The target was an acyl carrier protein from Bacteroidota.

Target sequence: MENFKKTFDKLLIDTLGISQEDIKFDVHFTNDLGADSLDLVELTIEFEKVFKITIPDKDVEQLQTIGDVESYLKKQVELCLKY

Starting antibody Fv, numbered sequentially along its heavy (H:) and light (L:) chains: VH: EVKLQESGAELVKPGASVKLSCKASGYTSTLYRMDWVKQRPGQGLEWIGNIISHDGETNYNEKFKNKATLTVDTSSSTAYMQLSSLTSDDSAVYYCARTSLQLDDYGLIEDTFWGQGTSVTVSS VL: DIVMTQSQKFMSTSVGDRVSITCKASQNVQIKVSWYQQKPGKSPKPLIYWADNRHTGVPDRFTGSRSGTDFTLTISNVQSEDLADYFCEQRYQGPPTFGAGTKLELK

Structure prediction before any mutation:
């Protein structure tokens, strides 16, 4: 999907107040970016809104790096195509 | 703009098989599905099945799983549906439809295009 | 299979009117309902996806809405080119299923 990375990166920048240079696959939200629980809730809400999905709390807990979220969202979009 | 061109009308005998094609042209996403839909007069629209682009997964309506076989040739951007063991109940117009997901500034959007339909007539 | 019921087979209208076509799902389908327009001898034309999103190029006089399992396509300021069959479809649960259609006719 052509605009996925552009939109994904923009959401991270706008929601967390980070720069493009901070966006790397292995970057950890809490350990590397210092995100707190409120930051993570806000980010989750924005991803749910933009990607038209619901992310269960159990899945949110397993999404620790930028790469984890990117991979998760790509999978969820693919699942939307089944029907 | 995406365009779907379906193969021409078919007049076939009971018991035969037919293979319908649906060729896509124009700018297309790599993340899409191709659906096939049957329409008989007075019967409305029935979903037959689909193929998902990224993994080639096929999904079939239980009513058609022993009737239809869906394939795709990605090199020619052409989807195919083979209908087997034809009966008069198979006489219908068959549509292909291509749906892709795109992401704009406001979120995920859906683009759907339909072919013009292929008429299949089964007569003895 | 989920049944999509369009209780009105025919609706009569006049140019300039507002008309609402309804579709009821037999169970919860979330927002996964689309609306199509079909004229005689033509393929279905996509109008609305995910309950209330217009497809590209669809005039803004077409709007979709949802209340629970009840879905509505509203056409404001009906034009003569809007006289057609209208179908709903759910894609929440396989197999996708269509309503039987509503024909919009001129009074």
């Amino acid at each position: 999907m052509e605009n996925f990375k552009k939109t994904f990166d923009k959401l991270l920048i706008d929601t967390l107040g980070i720069s493009q240079e901070d966006i790397k696959f292995d970057v950890h939200f809490t350990n590397d970016l210092g995100a707190d629980s409120l930051d993570l809730v806000e980010l989750t809400i924005e991803f749910e809104k933009v990607f038209k999905i619901t992310i269960p709390d159990k899945d949110v807990e397993q999404l620790q790096t930028i790469g984890d979220v990117e991979s998760y969202l790509k999978k969820q979009v693919e699942l939307c195509l089944k029907y | 703009e995406v365009k779907l061109q379906e193969s021409g009308a078919e007049l076939v005998k009971p018991g035969a098989s037919v293979k319908l094609s649906c060729k896509a042209s124009g700018y297309t996403s790599t993340l899409y599905r191709m659906d096939w839909v049957k329409q008989r007069p007075g019967q409305g629209l029935e979903w037959i099945g689909n193929i998902i682009s990224h993994d080639g997964e096929t999904n079939y309506n239980e009513k058609f799983k022993n009737k239809a076989t869906l394939t795709v040739d990605t090199s020619s951007s052409t989807a195919y549906m083979q209908l087997s063991s034809l009966t008069s109940d198979d006489s219908a117009v068959y549509y292909c439809a291509r749906t892709s997901l795109q992401l704009d500034d406001y979120g995920l959007i859906e683009d759907t295009f339909w072919g013009q339909g292929t008429s299949v007539t089964v007569s003895s | 299979d989920i049944v999509m019921t369009q209780s009105q087979k025919f609706m009569s209208t006049s140019v300039g009117d507002r008309v609402s076509i309804t579709c009821k799902a037999s169970q919860n389908v979330q927002i996964k309902v689309s609306w199509y327009q079909q004229k005689p001898g033509k393929s279905p034309k996509p109008l609305i996806y995910w309950a209330d999103n217009r497809h590209t190029g669809v005039p803004d006089r077409f709007t979709g809405s949802r209340s629970g399992t009840d879905f509505t396509l509203t056409i404001s300021n009906v034009q003569s080119e809007d006289l057609a069959d209208y179908f709903c479809e759910q894609r929440y649960q396989g197999p996708p299923t269509f309503g039987a259609g509503t024909k919009l006719e001129l009074k």

All structures and outcomes below were predicted computationally, and none was tested by experiment.

## Mutant 1

Scoring L:K32R + L:N53Y + L:G94D against the starting design gave a predicted loss. L:R32 hydrogen-bonded to the backbone of target residues C80 and Y83 (target residues carry no prefix), and L:Y53 packed against K52. However, L:D94 made no stable contact, H:R33 and H:N50 lost their bonds to the backbone of Y83 and K82, and H:W47 left Y83. Disruption around the target's C-terminus probably outweighed the additions.

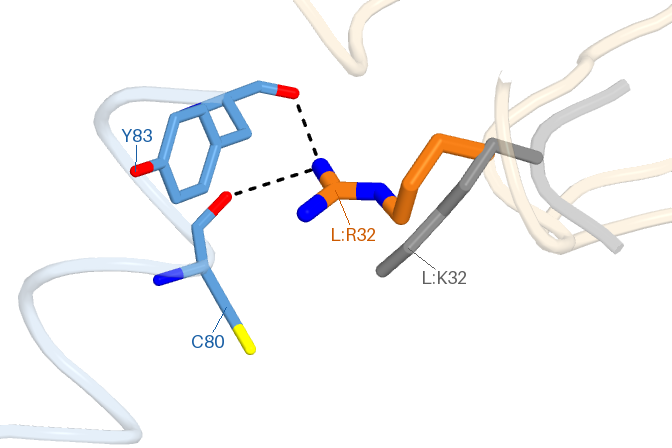
L:K32R beside C80 and Y83, with the old side chain in gray, the new in orange and target residues in blue. In every panel, a dashed line is a polar contact in that particular model; the text follows the consensus of the predictions, so the two can differ.

## Mutant 2

With H:L31K + H:R33K + H:L108M, the complex was predicted to form about as readily as before. H:K33 preserved the arginine's packing on L81 and bond to the Y83 backbone, while methionine extended the contacts of H:108 to K52 and V77. In exchange, H:31 lost L81 and H:E57 lost its salt bridge with K82. These effects may have cancelled, and the starting design remained the running best.

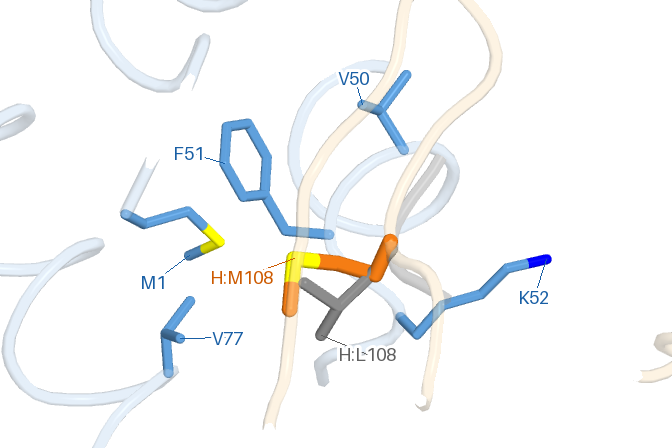
H:L108M among target residues M1, V50, F51, K52 and V77.

## Mutant 3

Between the running best and H:N50S + H:I52F + L:G94Y, the better predicted binder was the running best. Serine, perhaps too short, lost the asparagine's bond to the K82 backbone, and H:F52 kept K82 but gave up L81. Although L:Y94 bonded to the K82 backbone and lay against Y83, both H:R33 and H:W47 lost their hold on Y83.

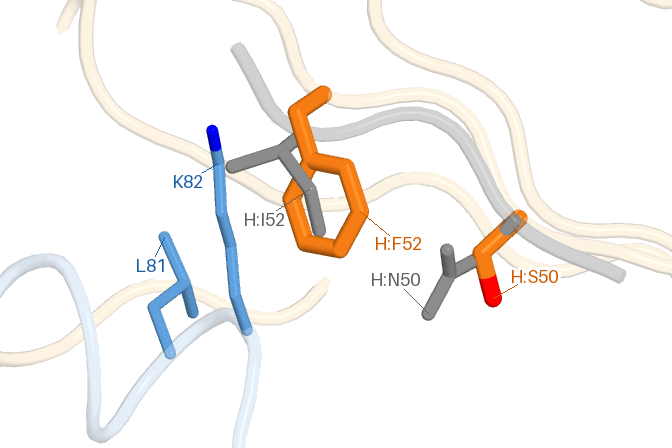
H:I52F and H:N50S near target residues L81 and K82.

## Mutant 4

The predicted verdict on H:N59S + H:L103T + L:R91L was a loss. H:L103 had rested against M1, F4, T7 and F51; threonine retained only the F51 packing and bonded instead to the backbone from E2 to F4, apparently a poor trade at a largely nonpolar patch. L:L91 still packed on Y83, but H:S59 only grazed K82, whose salt bridge with H:E57 disappeared.

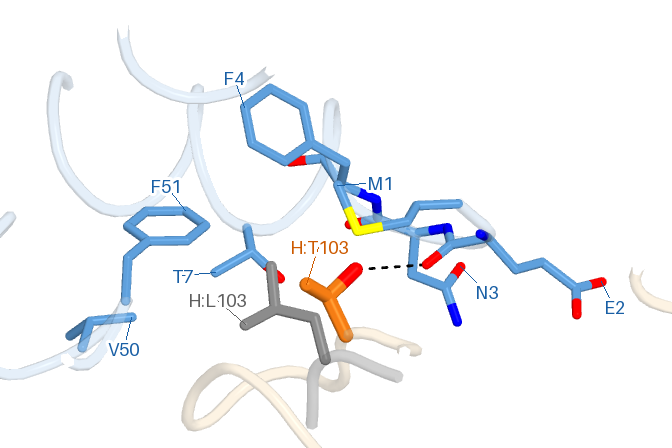
H:L103T with target residues M1 to F4, T7 and F51.

## Mutant 5

Upon H:I52V + H:L108R + L:G94N, the modelled complex formed less readily. The smaller H:V52 reached L81 but no longer K82. H:R108 exchanged M1 for K52 and C80 and added bonds to the target backbone, although its charge may have been unwelcome beside K52. L:N94 settled against Y83, while H:W47 again lost that residue.

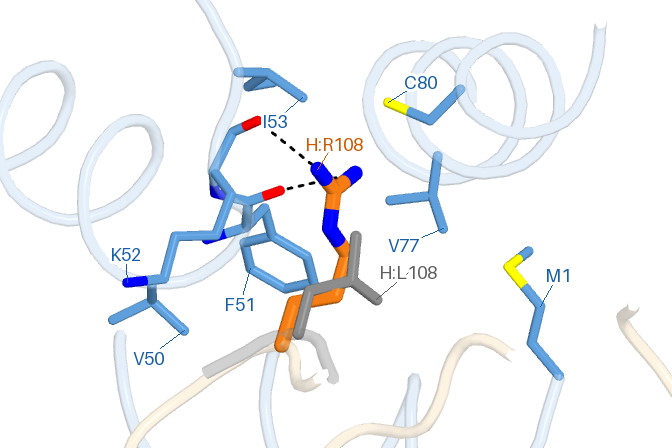
H:L108R near target residues M1, V50, F51, K52 and C80.

## Mutant 6

The running best was expected to bind better than H:R33S + H:Q102L + L:G94P. Serine gave up the arginine's packing on L81 and bond to Y83, suggesting that H:33 needed reach. H:L102 found no stable partner. L:P94 contacted Y83, but H:N50 lost its bond to K82, and a new salt bridge from H:D55 to K82 evidently did not compensate.

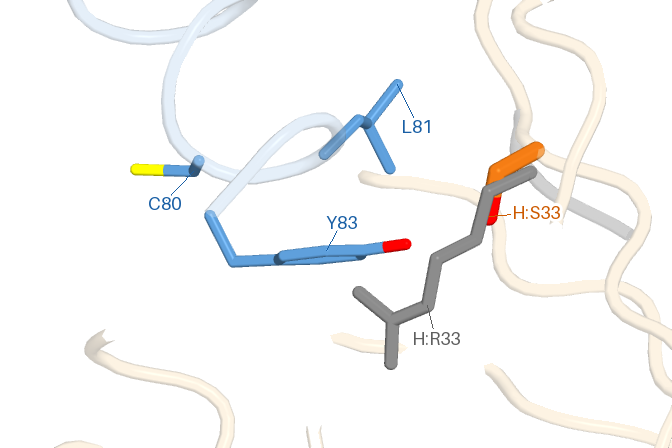
H:R33S facing target residues C80, L81 and Y83.

## Mutant 7

Scoring H:L108N + L:R91K returned a large predicted loss. No reliable arrangement of the complex emerged, so contacts could not explain the result. Exchanging the leucine that covered M1 and F51 for a small polar residue was a plausible cause, but the lysine, at a position that had packed against Y83, could not be excluded.

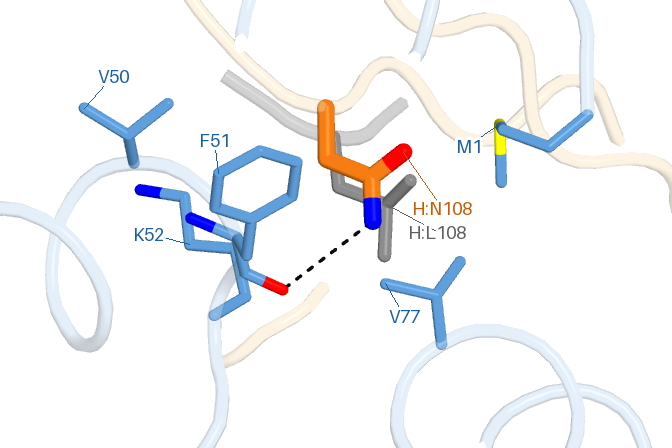
H:L108N with target residues M1, V50, F51, K52 and V77.

## Mutant 8

With H:L103F + L:R91N, the complex was predicted to form more readily. Phenylalanine kept the leucine's packing against M1, F4, T7 and F51 and extended it to N3, as might be expected of a broad ring on a partly aromatic surface. L:N91 stayed against Y83 and added a hydrogen bond to its backbone. Either replacement could have been responsible, and both entered the new running best.

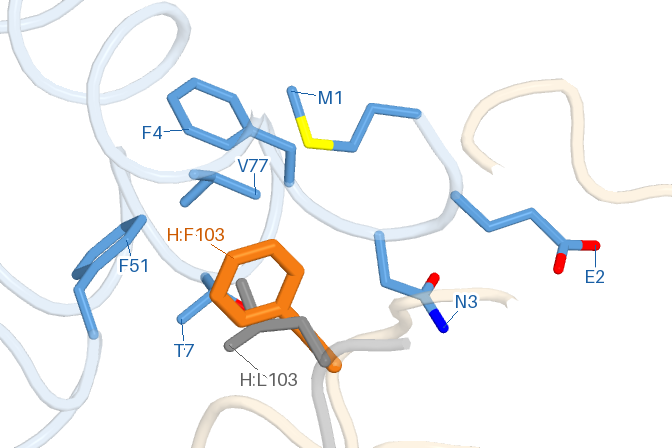
H:L103F among target residues M1, N3, F4, T7 and F51.

## Mutant 9

Of the running best and H:D104S + L:K32E + L:Q93R, the former was by far the better predicted binder. H:104 had no stable contact in either form, L:32 lost a marginal one with C80, and L:93 remained at the edge of Y83. K52 lost a bond to the H:L108 backbone but gained L:W50 and L:N53 as partners. These modest changes did not account for so large a decline.

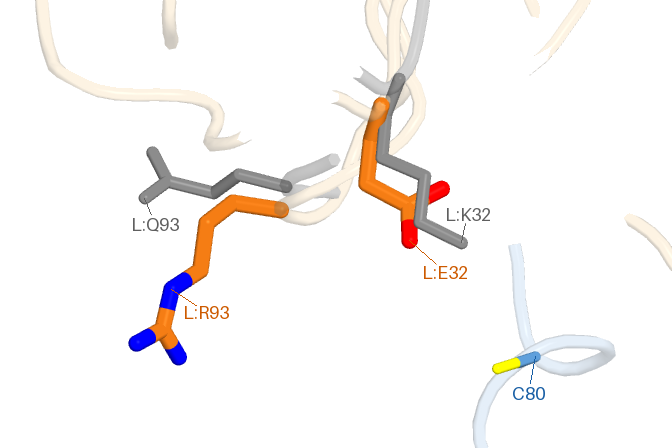
L:Q93R and L:K32E with target residue C80.

## Mutant 10

The predicted verdict on H:M34F + H:Q102D + H:Y106D was a gain. Whereas the glutamine had only brushed E2, H:D102 hydrogen-bonded to N3. H:D106 came loosely alongside V50 and K52, where a negative charge might complement the lysine, and H:F34 made no stable target contact. Packing also appeared between H:L101 and C80 and between L:W50 and K52. All three replacements were carried forward, their separate contributions unresolved.

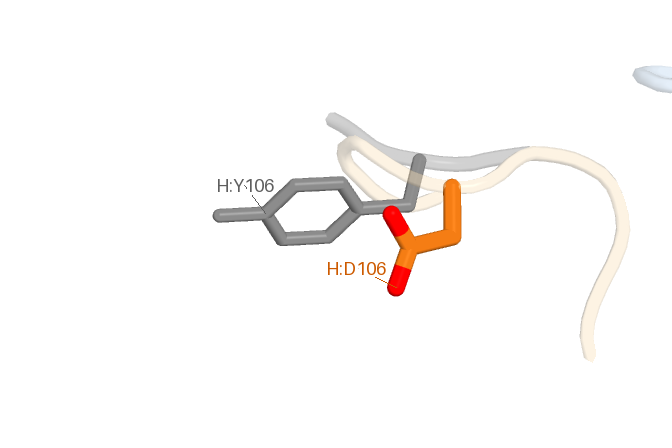
H:Y106D, with no target residue near enough to be drawn.

## Mutant 11

Upon H:L31R + H:Y32R + H:F103A, the modelled complex formed far less readily. No dependable binding mode was found, leaving the cause uncertain. Alanine removed the ring that had covered N3, F4, T7 and F51, a likely cost, while the adjacent arginines put positive charge where leucine and tyrosine had approached the nonpolar L81.

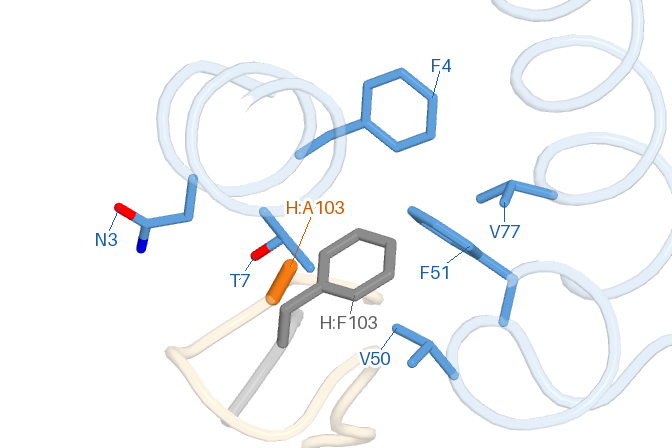
H:F103A opposite target residues N3, F4, T7 and F51.

## Mutant 12

Compared with the running best, H:L31D + H:H54K + H:D111K was the better predicted binder. H:D31 traded packing on L81 for a hydrogen bond to the backbone of M1, and H:K54 formed a salt bridge with E78, against which the histidine had simply packed. H:K111 had no stable target contact. Charge complementarity near the target's N-terminus and at E78 offered a reasonable explanation, and all three replacements joined the running best.

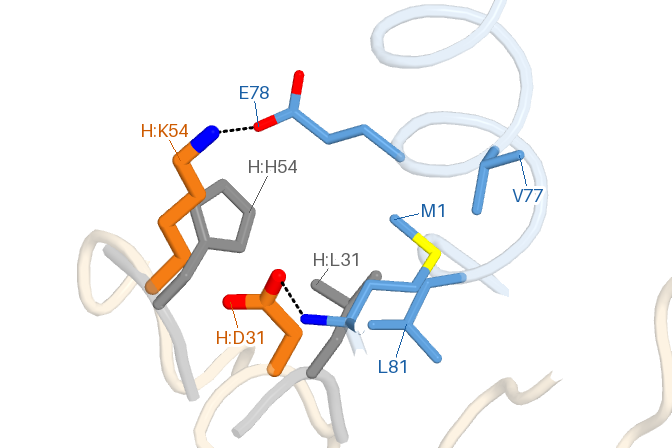
H:L31D and H:H54K with target residues M1, V77, E78 and L81.

## Mutant 13

Scoring H:S29F + H:D102S + H:G107D gave a large predicted loss. H:S102 kept the bond to N3 without placing a like charge beside E2, and H:F29 remained peripheral. H:D107 lost the glycine's faint contact with V50. Farther away, the H:K54 salt bridge broke, H:R33 left L81 and H:I52 left K82, so the damage may have been indirect, perhaps through an altered CDR-H3 conformation.

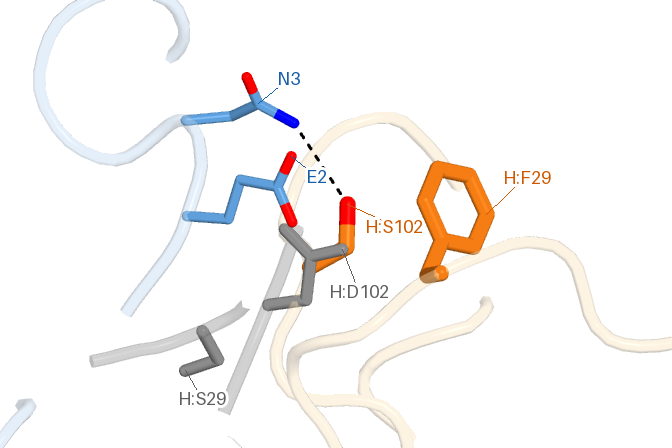
H:D102S and H:S29F near target residues E2 and N3.

## Mutant 14

With H:T99I + L:Q93E, the complex was expected to form about as readily as before. H:99 only skirted L81 and L:93 only skirted Y83, whichever side chain was present. Such marginal positions apparently gained little from added hydrophobicity or negative charge, and neither replacement was kept.

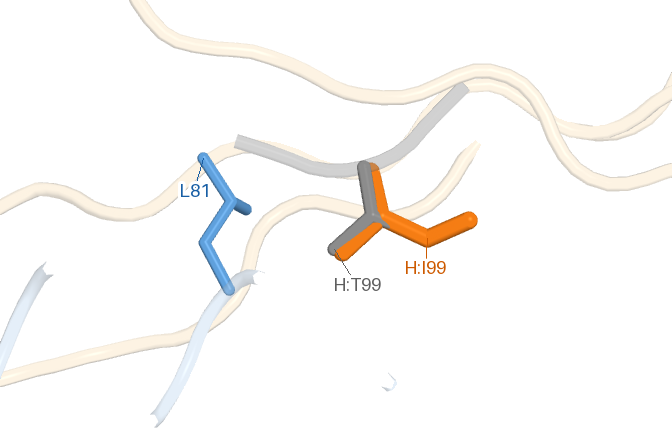
H:T99I beside target residue L81.

## Mutant 15

The running best was predicted to bind far better than H:R33Y + H:T99I + L:Y49N. Tyrosine retained packing on L81 but lost the arginine's packing on Y83 and its bonds to the backbone of both residues. The H:N50 bond to K82 and the H:K54 salt bridge also vanished. Because H:T99I had just been tolerated, suspicion fell mainly on H:R33Y, although L:Y49N, which removed a light touch on K52, may have contributed.

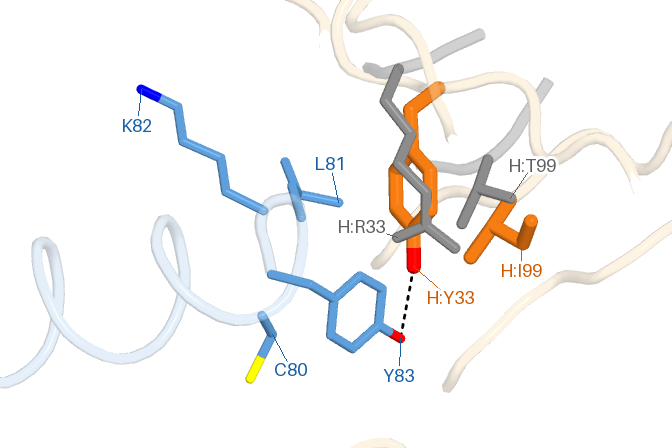
H:R33Y and H:T99I facing target residues C80, L81, K82 and Y83.

## Mutant 16

The predicted verdict on L:I31D + L:Q93E was neutral. The isoleucine had scarcely reached K52, and aspartate formed no salt bridge with it despite their opposite charges. L:E93 again stayed on the fringe of Y83. Both positions seemed too peripheral for these acids to matter, and the running best was unchanged.

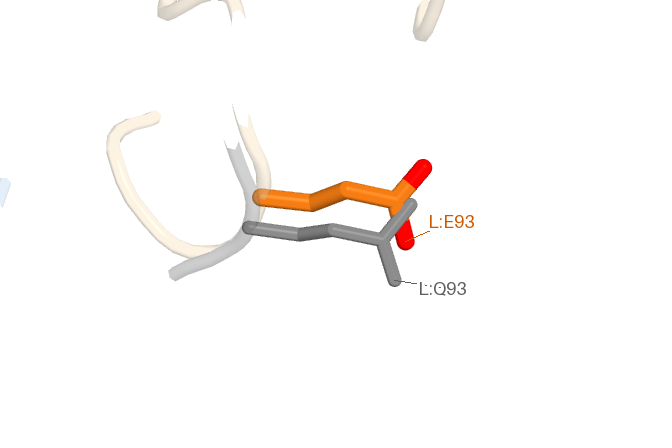
L:Q93E, with no target residue close enough to appear.

## Mutant 17

Upon H:F103L + H:G107L + L:N91F, the modelled complex formed far less readily. The antibody shifted on the target: H:L107 took over N3, F4 and F51, while H:L103 lay against F4 and K74. L:F91 packed on Y83 but could not supply the asparagine's hydrogen bond, and H:D31 lost its bond to M1. Since leucine at H:103 had occupied the original patch in the starting design, the added bulk at H:107 may have driven the shift.

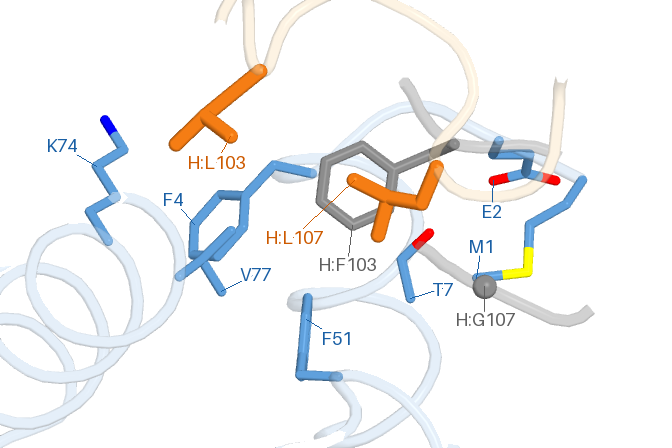
H:F103L and H:G107L with target residues M1, F4, T7, F51 and K74, the previous binder superimposed on the new pose.

## The resulting design

The best design overall was mutant 12, which carried H:L31D + H:M34F + H:H54K + H:Q102D + H:L103F + H:Y106D + H:D111K + L:R91N. It was predicted to bind far better than the starting design, with a confidently modelled interface.

Final sequence: VH: EVKLQESGAELVKPGASVKLSCKASGYTSTDYRFDWVKQRPGQGLEWIGNIISKDGETNYNEKFKNKATLTVDTSSSTAYMQLSSLTSDDSAVYYCARTSLDFDDDGLIEKTFWGQGTSVTVSS VL: DIVMTQSQKFMSTSVGDRVSITCKASQNVQIKVSWYQQKPGKSPKPLIYWADNRHTGVPDRFTGSRSGTDFTLTISNVQSEDLADYFCEQNYQGPPTFGAGTKLELK

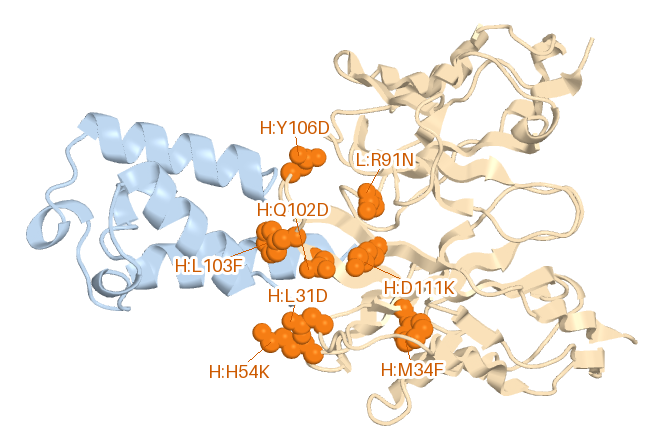
The complete final complex, with the target in pale blue, the binder in pale orange and side chains that differ from the start as orange spheres.

The predictions favored a binder that engaged both ends of the target chain. Near the N-terminus, they favored a large hydrophobic residue, preferably phenylalanine, at H:103 against M1, N3, F4, T7 and F51, supported by leucine or methionine at H:108 against F51 and leucine at H:101 against V77, C80 and L81. Aspartates at H:31 and H:102 supplied hydrogen bonds to M1 and N3.

At the C-terminus, they favored hydrogen bonds to the target backbone from a long basic side chain at H:33 and asparagines at H:50 and L:91, with H:I52 packed against K82 and H:W47 and L:P96 against Y83. Opposite charges completed the site, H:K54 pairing with E78 and H:E57 with K82.

Although no replacement was tested alone, the predictions argued against small or strongly polar residues at H:103 and H:108, serine or tyrosine at H:33, and replacement of the glycines at L:94 and H:107. New contacts generally brought no predicted benefit when the existing hold on L81, K82 and Y83 was loosened.